Interviewer: What surface of the target does this nanobody cover?

Designer: One face of a helix and the neighbouring strand near the C-terminus, on a polymerase nucleotidyl transferase domain-containing protein from unclassified Elusimicrobiota. Every structure and binding outcome here is predicted, not measured.

Interviewer: The target sequence is: MAKTQNKIKEIIKEYIVLLSQDIEIRKIILFGSFAKGKHYKDSDIDLAIISPDFRDKDHIENMKFLIYKTINLEGPPIEPLPYTPEEYKKCDSRSFLAEIKRTGKVIFSH

The starting nanobody is: QVQLQESGGGLVQAGGSLRLSCAASGSSISIFDVDWDRQAPGKQRELVATISTGGRTTYADSVKGRFTISRDNAKNTVYLQMNSLKPEDTAVYYCNANLSTEILGGTRYWGQGTQVTVSS

Numbering runs sequentially along each chain, not by an antibody scheme. What does T107I do?

Designer: Binder Thr107, in CDR3, hydrogen-bonds to target Lys13. Predicted binding is weaker with isoleucine, and no reliable pose emerges. Losing the hydroxyl is a plausible cause. The starting design remains the parent, which changes only when a design improves on it.

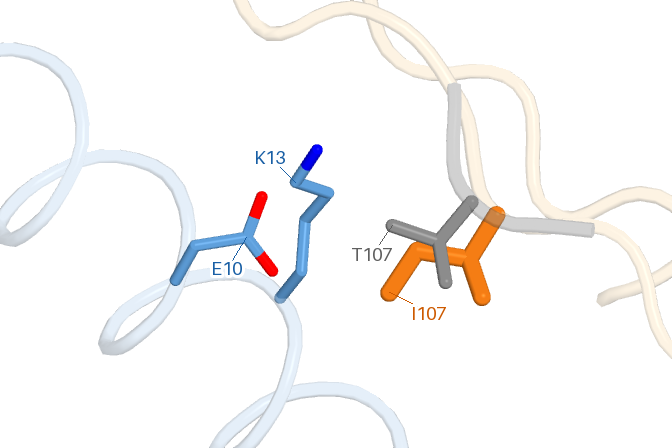
T107I beside target Glu10 and Lys13, with the old side chain gray, the new one orange and target residues blue. In every panel, a dashed line is a polar contact in that particular model; the text counts only contacts that most of the models share.

Interviewer: And E102T/G105S, in the same loop?

Designer: Binder Glu102 rests against target Ile107, and their backbones hydrogen-bond, while binder Gly105 grazes target Lys13. The pair weakens predicted binding. The pose is too uncertain to explain why, and either mutation could be responsible.

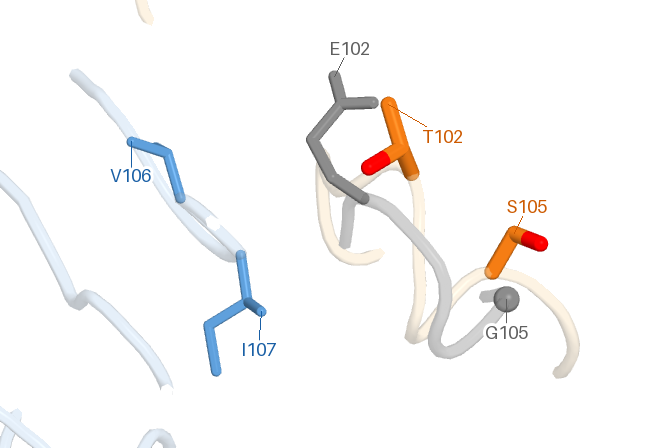
E102T/G105S with target Val106 and Ile107.

Interviewer: What about I31H/G106Q?

Designer: Ile31 in CDR1 lies against target Ile16, Val17, Ser20 and Phe108, and the backbone of binder Gly106 bonds to target Lys13. Predicted binding is weaker. His31 keeps target Ser20 and Phe108 and reaches Ile25, but leaves Ile16 and Val17, while binder Gln106 loses the backbone bond. A polar ring may suit that greasy patch poorly, though the mutations aren't separated.

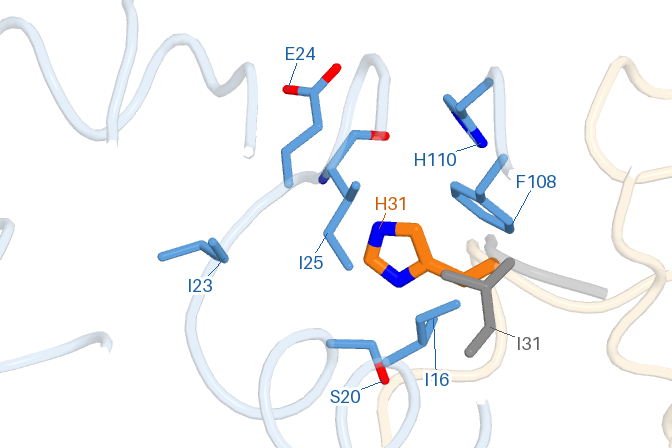
I31H among target Ile16, Ser20, Ile25 and Phe108.

Interviewer: How does S28Y/E102M fare?

Designer: Ser28 in CDR1 touches target Ser20 and makes a backbone hydrogen bond to it, and binder Glu102 pairs with the target strand. This design has much weaker predicted binding and no dependable pose. Tyrosine may be too bulky so near the helix, but methionine could contribute.

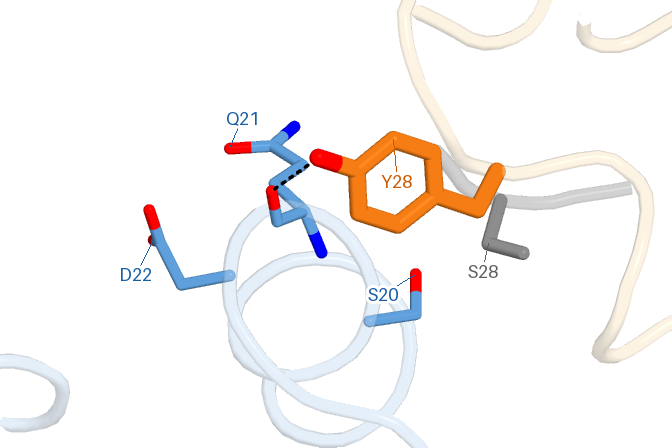
S28Y near target Ser20, Gln21 and Asp22.

Interviewer: What happens with G26K?

Designer: Gly26 in CDR1 only brushes target Val17 and Gln21. Predicted binding is about the same. Lysine brushes the same residues, which suggests a position at the rim with room to spare.

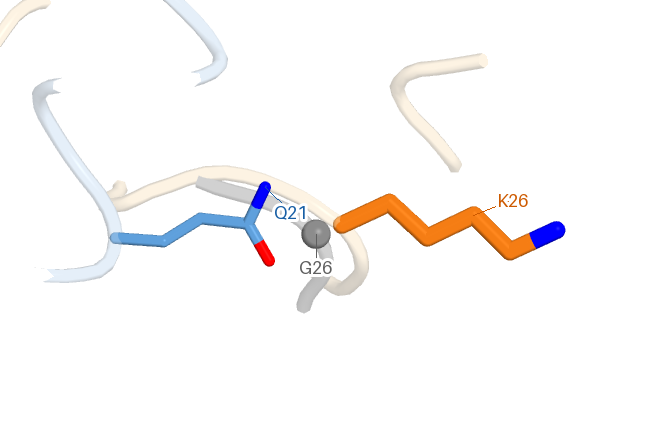
G26K beside target Gln21.

Interviewer: And S27R, next door?

Designer: Binder Ser27 lightly touches target Val17, Ser20 and Gln21. Arginine makes predicted binding much weaker, and the nanobody can't be placed with confidence. Those light contacts don't explain the loss, though a long, charged side chain may not fit here.

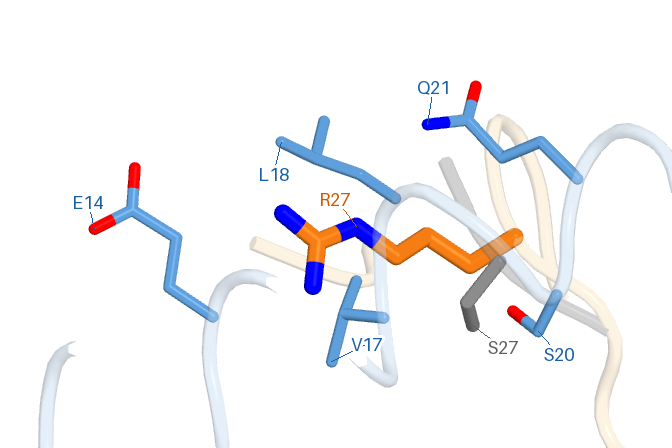
S27R laid onto the parent's pose, with target Glu14, Val17, Leu18, Ser20 and Gln21.

Interviewer: What does I103W do?

Designer: Ile103 in CDR3 leans on target Lys105. With tryptophan, predicted binding is stronger, and this becomes the parent. Trp103 spreads over target Lys9, Leu30, Lys105 and Ile107 and makes a backbone hydrogen bond to Lys9. The broad ring probably covers more nonpolar surface, including the lysines' carbon chains, outweighing binder Glu102's lost pairing with the strand.

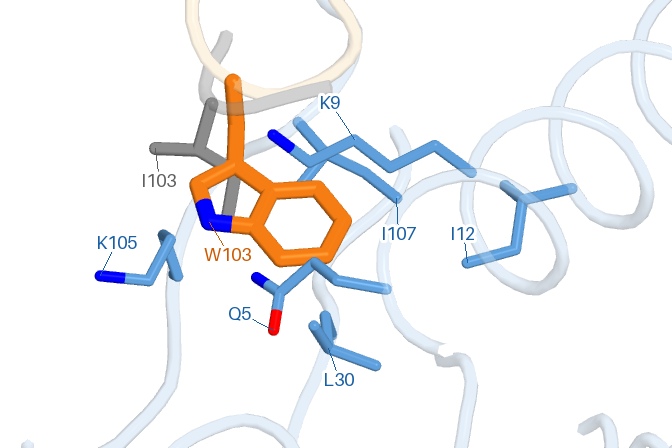
I103W among target Lys9, Leu30, Lys105 and Ile107.

Interviewer: How about T53L?

Designer: In the parent, Thr53 of CDR2 sits against target His110. Predicted binding is stronger, so leucine is carried forward. It touches that same histidine, leaving the gain unexplained by the contacts. A larger nonpolar side chain may simply fit the ring better.

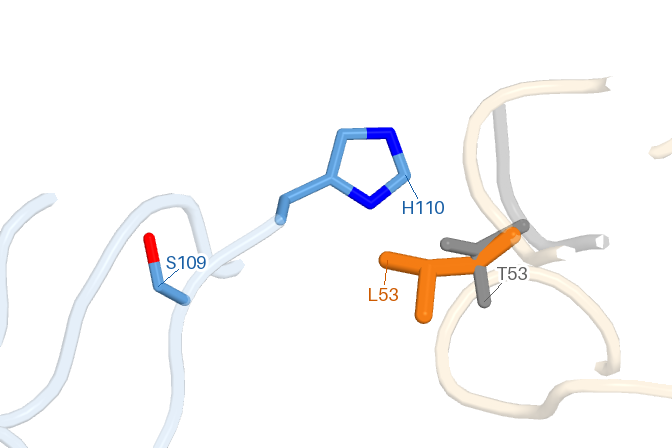
T53L with target Ser109 and His110.

Interviewer: And L104Y?

Designer: Leu104 in CDR3 nestles among target Lys9, Ile12, Lys13 and Ile107, with a backbone hydrogen bond to Lys13. Predicted binding becomes much weaker. Tyrosine keeps only target Lys9, and binder Thr101 and Trp103 lose hydrogen bonds to the target. The space between helix and strand seems poorly suited to a rigid ring with a polar tip.

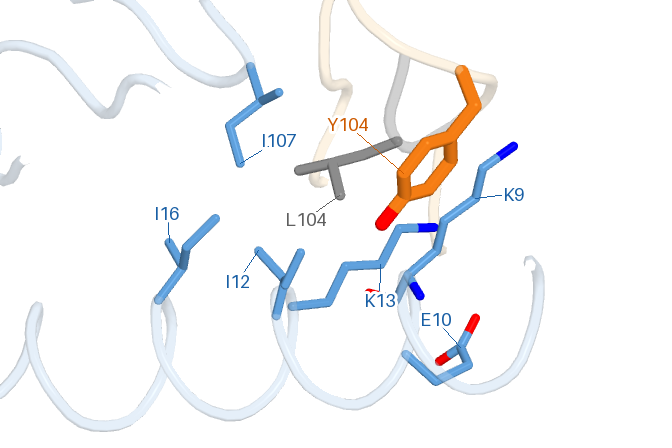
L104Y among target Lys9, Ile12, Lys13 and Ile107.

Interviewer: What comes of G54S/E102T?

Designer: Neither Gly54 in CDR2 nor binder Glu102 has a lasting target contact in this parent. Predicted binding hardly changes. Ser54 still makes none and Thr102 just skims target Val106, so these side chains appear to matter little here.

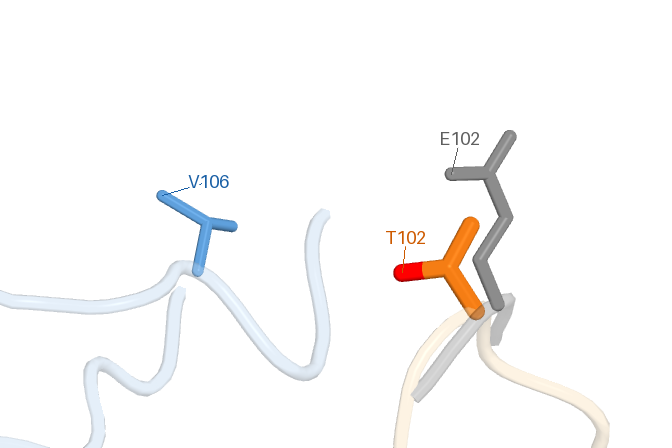
E102T beside target Val106.

Interviewer: What about L104W?

Designer: Binder Leu104 bridges target Lys9, Ile12 and Lys13 on the helix and Ile107 on the strand. Tryptophan gives weaker predicted binding. It reaches target Leu30 but loses Lys13, and binder Trp103 comes off target Lys9, although binder Glu102 regains its strand pairing. The extra bulk probably shifts the loop.

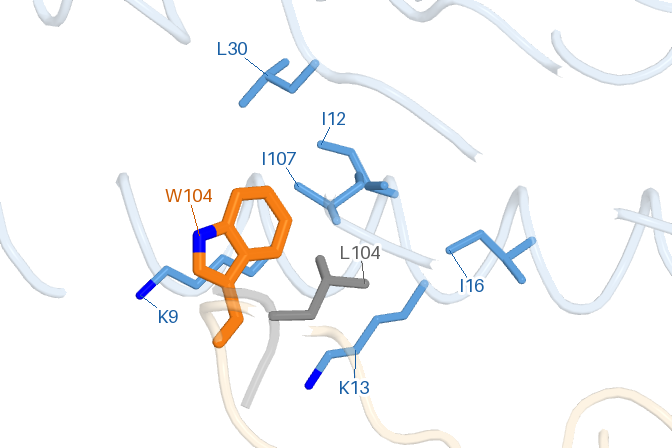
L104W among target Lys9, Ile12, Lys13, Leu30 and Ile107.

Interviewer: And G26F/G106D?

Designer: Both binder glycines are marginal in this parent, Gly26 by target Val17 and Gln21, and Gly106 by target Lys13. Together the mutations make predicted binding stronger, giving a new parent. The new residues remain marginal, but binder Glu102 pairs with target Ile107 again, while binder Thr101 and Trp103 lose their hydrogen bonds. Replacing glycines may steady the loops, and aspartate may attract the lysine, but neither mutation can be credited alone.

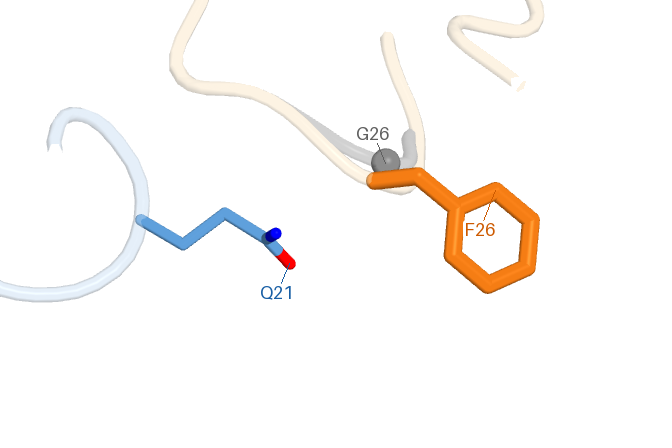
G26F beside target Gln21.

Interviewer: What does F26Y change?

Designer: Binder Phe26 only skims target Val17 and Gln21. Predicted binding stays level, so phenylalanine remains. Tyr26 makes a backbone hydrogen bond to target Gln21, apparently worth little at this edge.

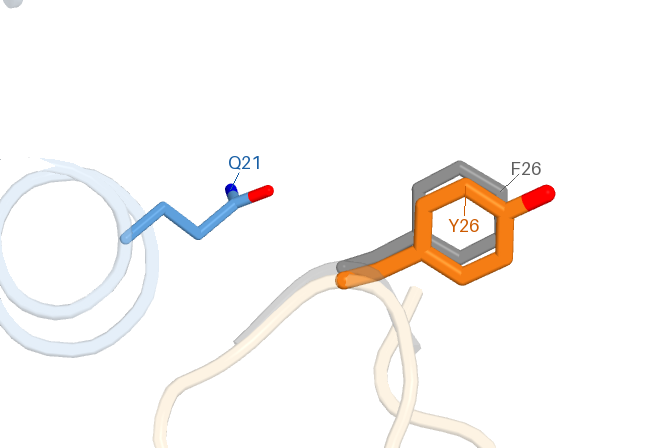
F26Y beside target Gln21.

Interviewer: How does F26S/S27L turn out?

Designer: Both binder residues lightly touch target Val17 and Gln21, and Ser27 also grazes target Ser20. Predicted binding is much weaker. The new residues make little contact, binder Val2 and Ile31 lose target Val17, and binder Ser28 loses its bond to target Ser20. Since position 26 tolerates other side chains and S27R also hurts, I suspect Leu27 displaces CDR1, though this pair can't establish that.

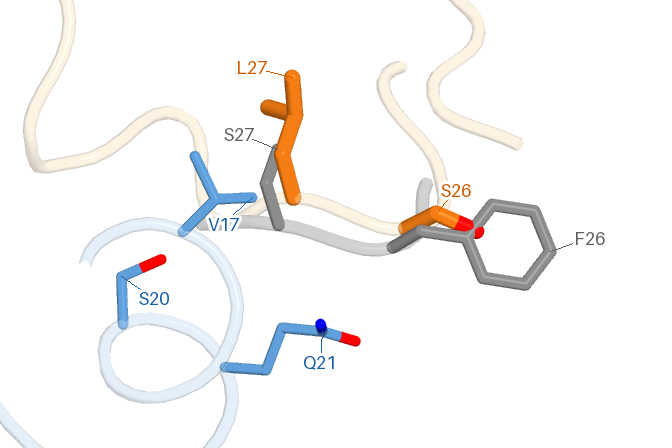
F26S/S27L with target Val17, Ser20 and Gln21.

Interviewer: And F26M/L53M?

Designer: Binder Phe26 sits loosely by target Val17 and Gln21, and binder Leu53 rests on target His110. There is no appreciable change in predicted binding. Met26 gains a backbone bond to target Gln21, and Met53 moves to target Phe108, perhaps trading one ring for another at little cost.

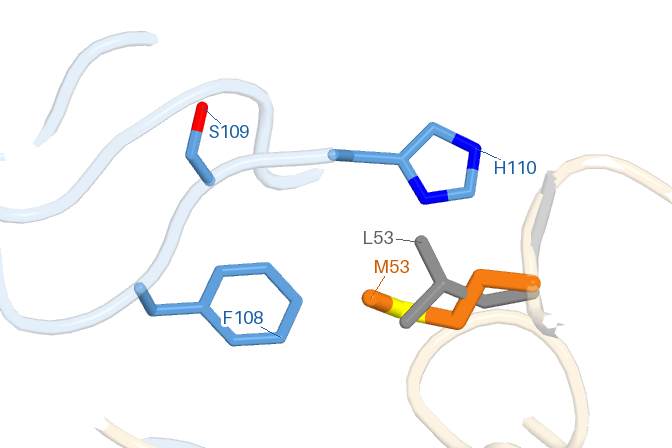
L53M with target Phe108, Ser109 and His110.

Interviewer: What happens with S28G?

Designer: Binder Ser28 holds target Ser20 through close contact and a backbone hydrogen bond. Glycine leaves predicted binding much weaker. It scarcely reaches Ser20, and binder Ile31 loses target Val17, although binder Phe26 and Ser27 gain contacts with target Gln21. Glycine's flexibility probably loosens the loop shape that presents that backbone.

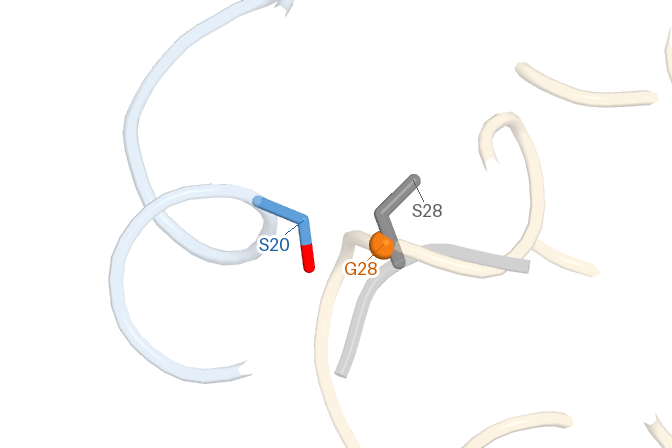
S28G beside target Ser20.

Interviewer: What about L99M/L104Y?

Designer: Leu99 in CDR3 lies against target Lys13, Ile16 and Phe108, and binder Leu104 bridges helix and strand. Predicted binding is much weaker. Met99 loses target Phe108, Tyr104 gains target Ile16 but loses Lys9 and the bond to Lys13, and binder Glu102 leaves the strand. Tyrosine is the likelier cause, since it hurts alone in an earlier parent.

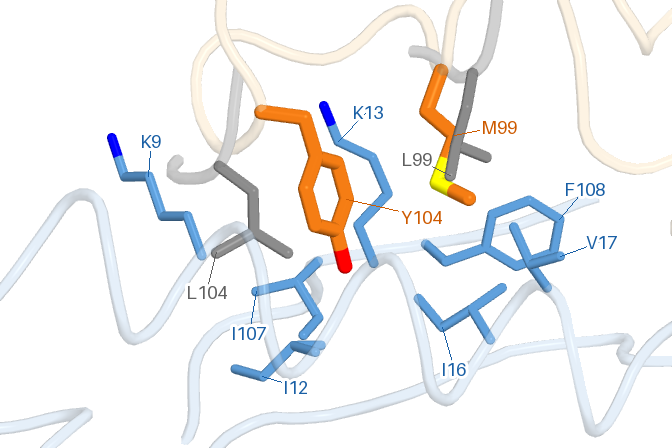
L99M/L104Y among target Lys9, Ile12, Lys13, Ile16, Ile107 and Phe108.

Interviewer: And F26H/L99F?

Designer: Binder Phe26 grazes target Val17 and Gln21, while binder Leu99 touches target Lys13, Ile16 and Phe108. Predicted binding is essentially unchanged. His26 stays peripheral, and Phe99 keeps target Lys13 and Ile16 but loses Phe108. Binder Thr101 takes over from Glu102 in bonding to target Ile107, which may compensate.

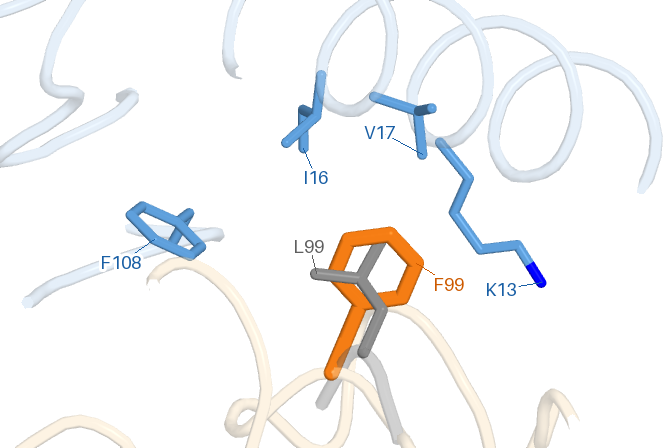
L99F among target Lys13, Ile16, Val17 and Phe108.

Interviewer: Which design is best overall?

Designer: The one carrying G26F/T53L/I103W/G106D. Its predicted binding is much stronger than the starting design's, with moderate confidence in the modelled interface. Its sequence is: QVQLQESGGGLVQAGGSLRLSCAASFSSISIFDVDWDRQAPGKQRELVATISLGGRTTYADSVKGRFTISRDNAKNTVYLQMNSLKPEDTAVYYCNANLSTEWLGDTRYWGQGTQVTVSS

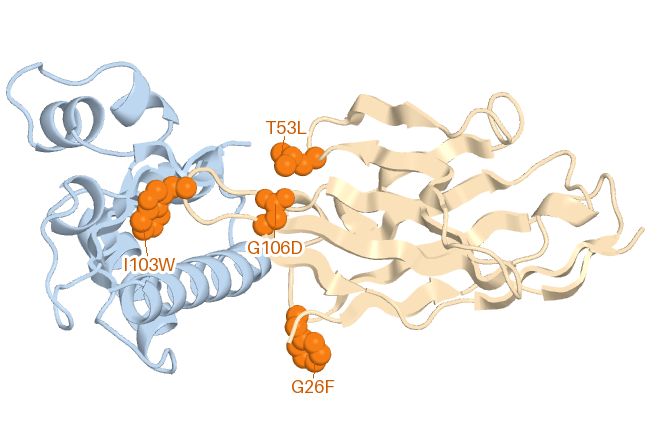
The final complex, with the target pale blue, the binder pale orange and side chains that differ from the start as orange spheres.

Interviewer: So what does this target want from a binder?

Designer: The predictions favor hydrophobic side chains across the helix and strand. Binder Ile31 and Leu99 cover target Ile16 and Phe108, binder Trp103 covers target Lys9 and Leu30, and binder Leu53 meets target His110. At binder position 104 they favor leucine, which fits between helix and strand. Hydrogen bonds frame this patch, from binder Ser28 to target Ser20, from binder Thr107 to target Lys13, and between the backbones of binder Glu102 and target Ile107.

The binder's Phe26 and Asp106 are favored as a pair, although position 26 accepts varied side chains, and methionine at 53 and phenylalanine at 99 appear tolerable. The predictions argue against aromatic rings at 104, isoleucine at 107, large side chains at 27 and glycine at 28. They favor keeping the serines at 27 and 28, where even a lightly touching residue seems to help seat CDR1 on the helix.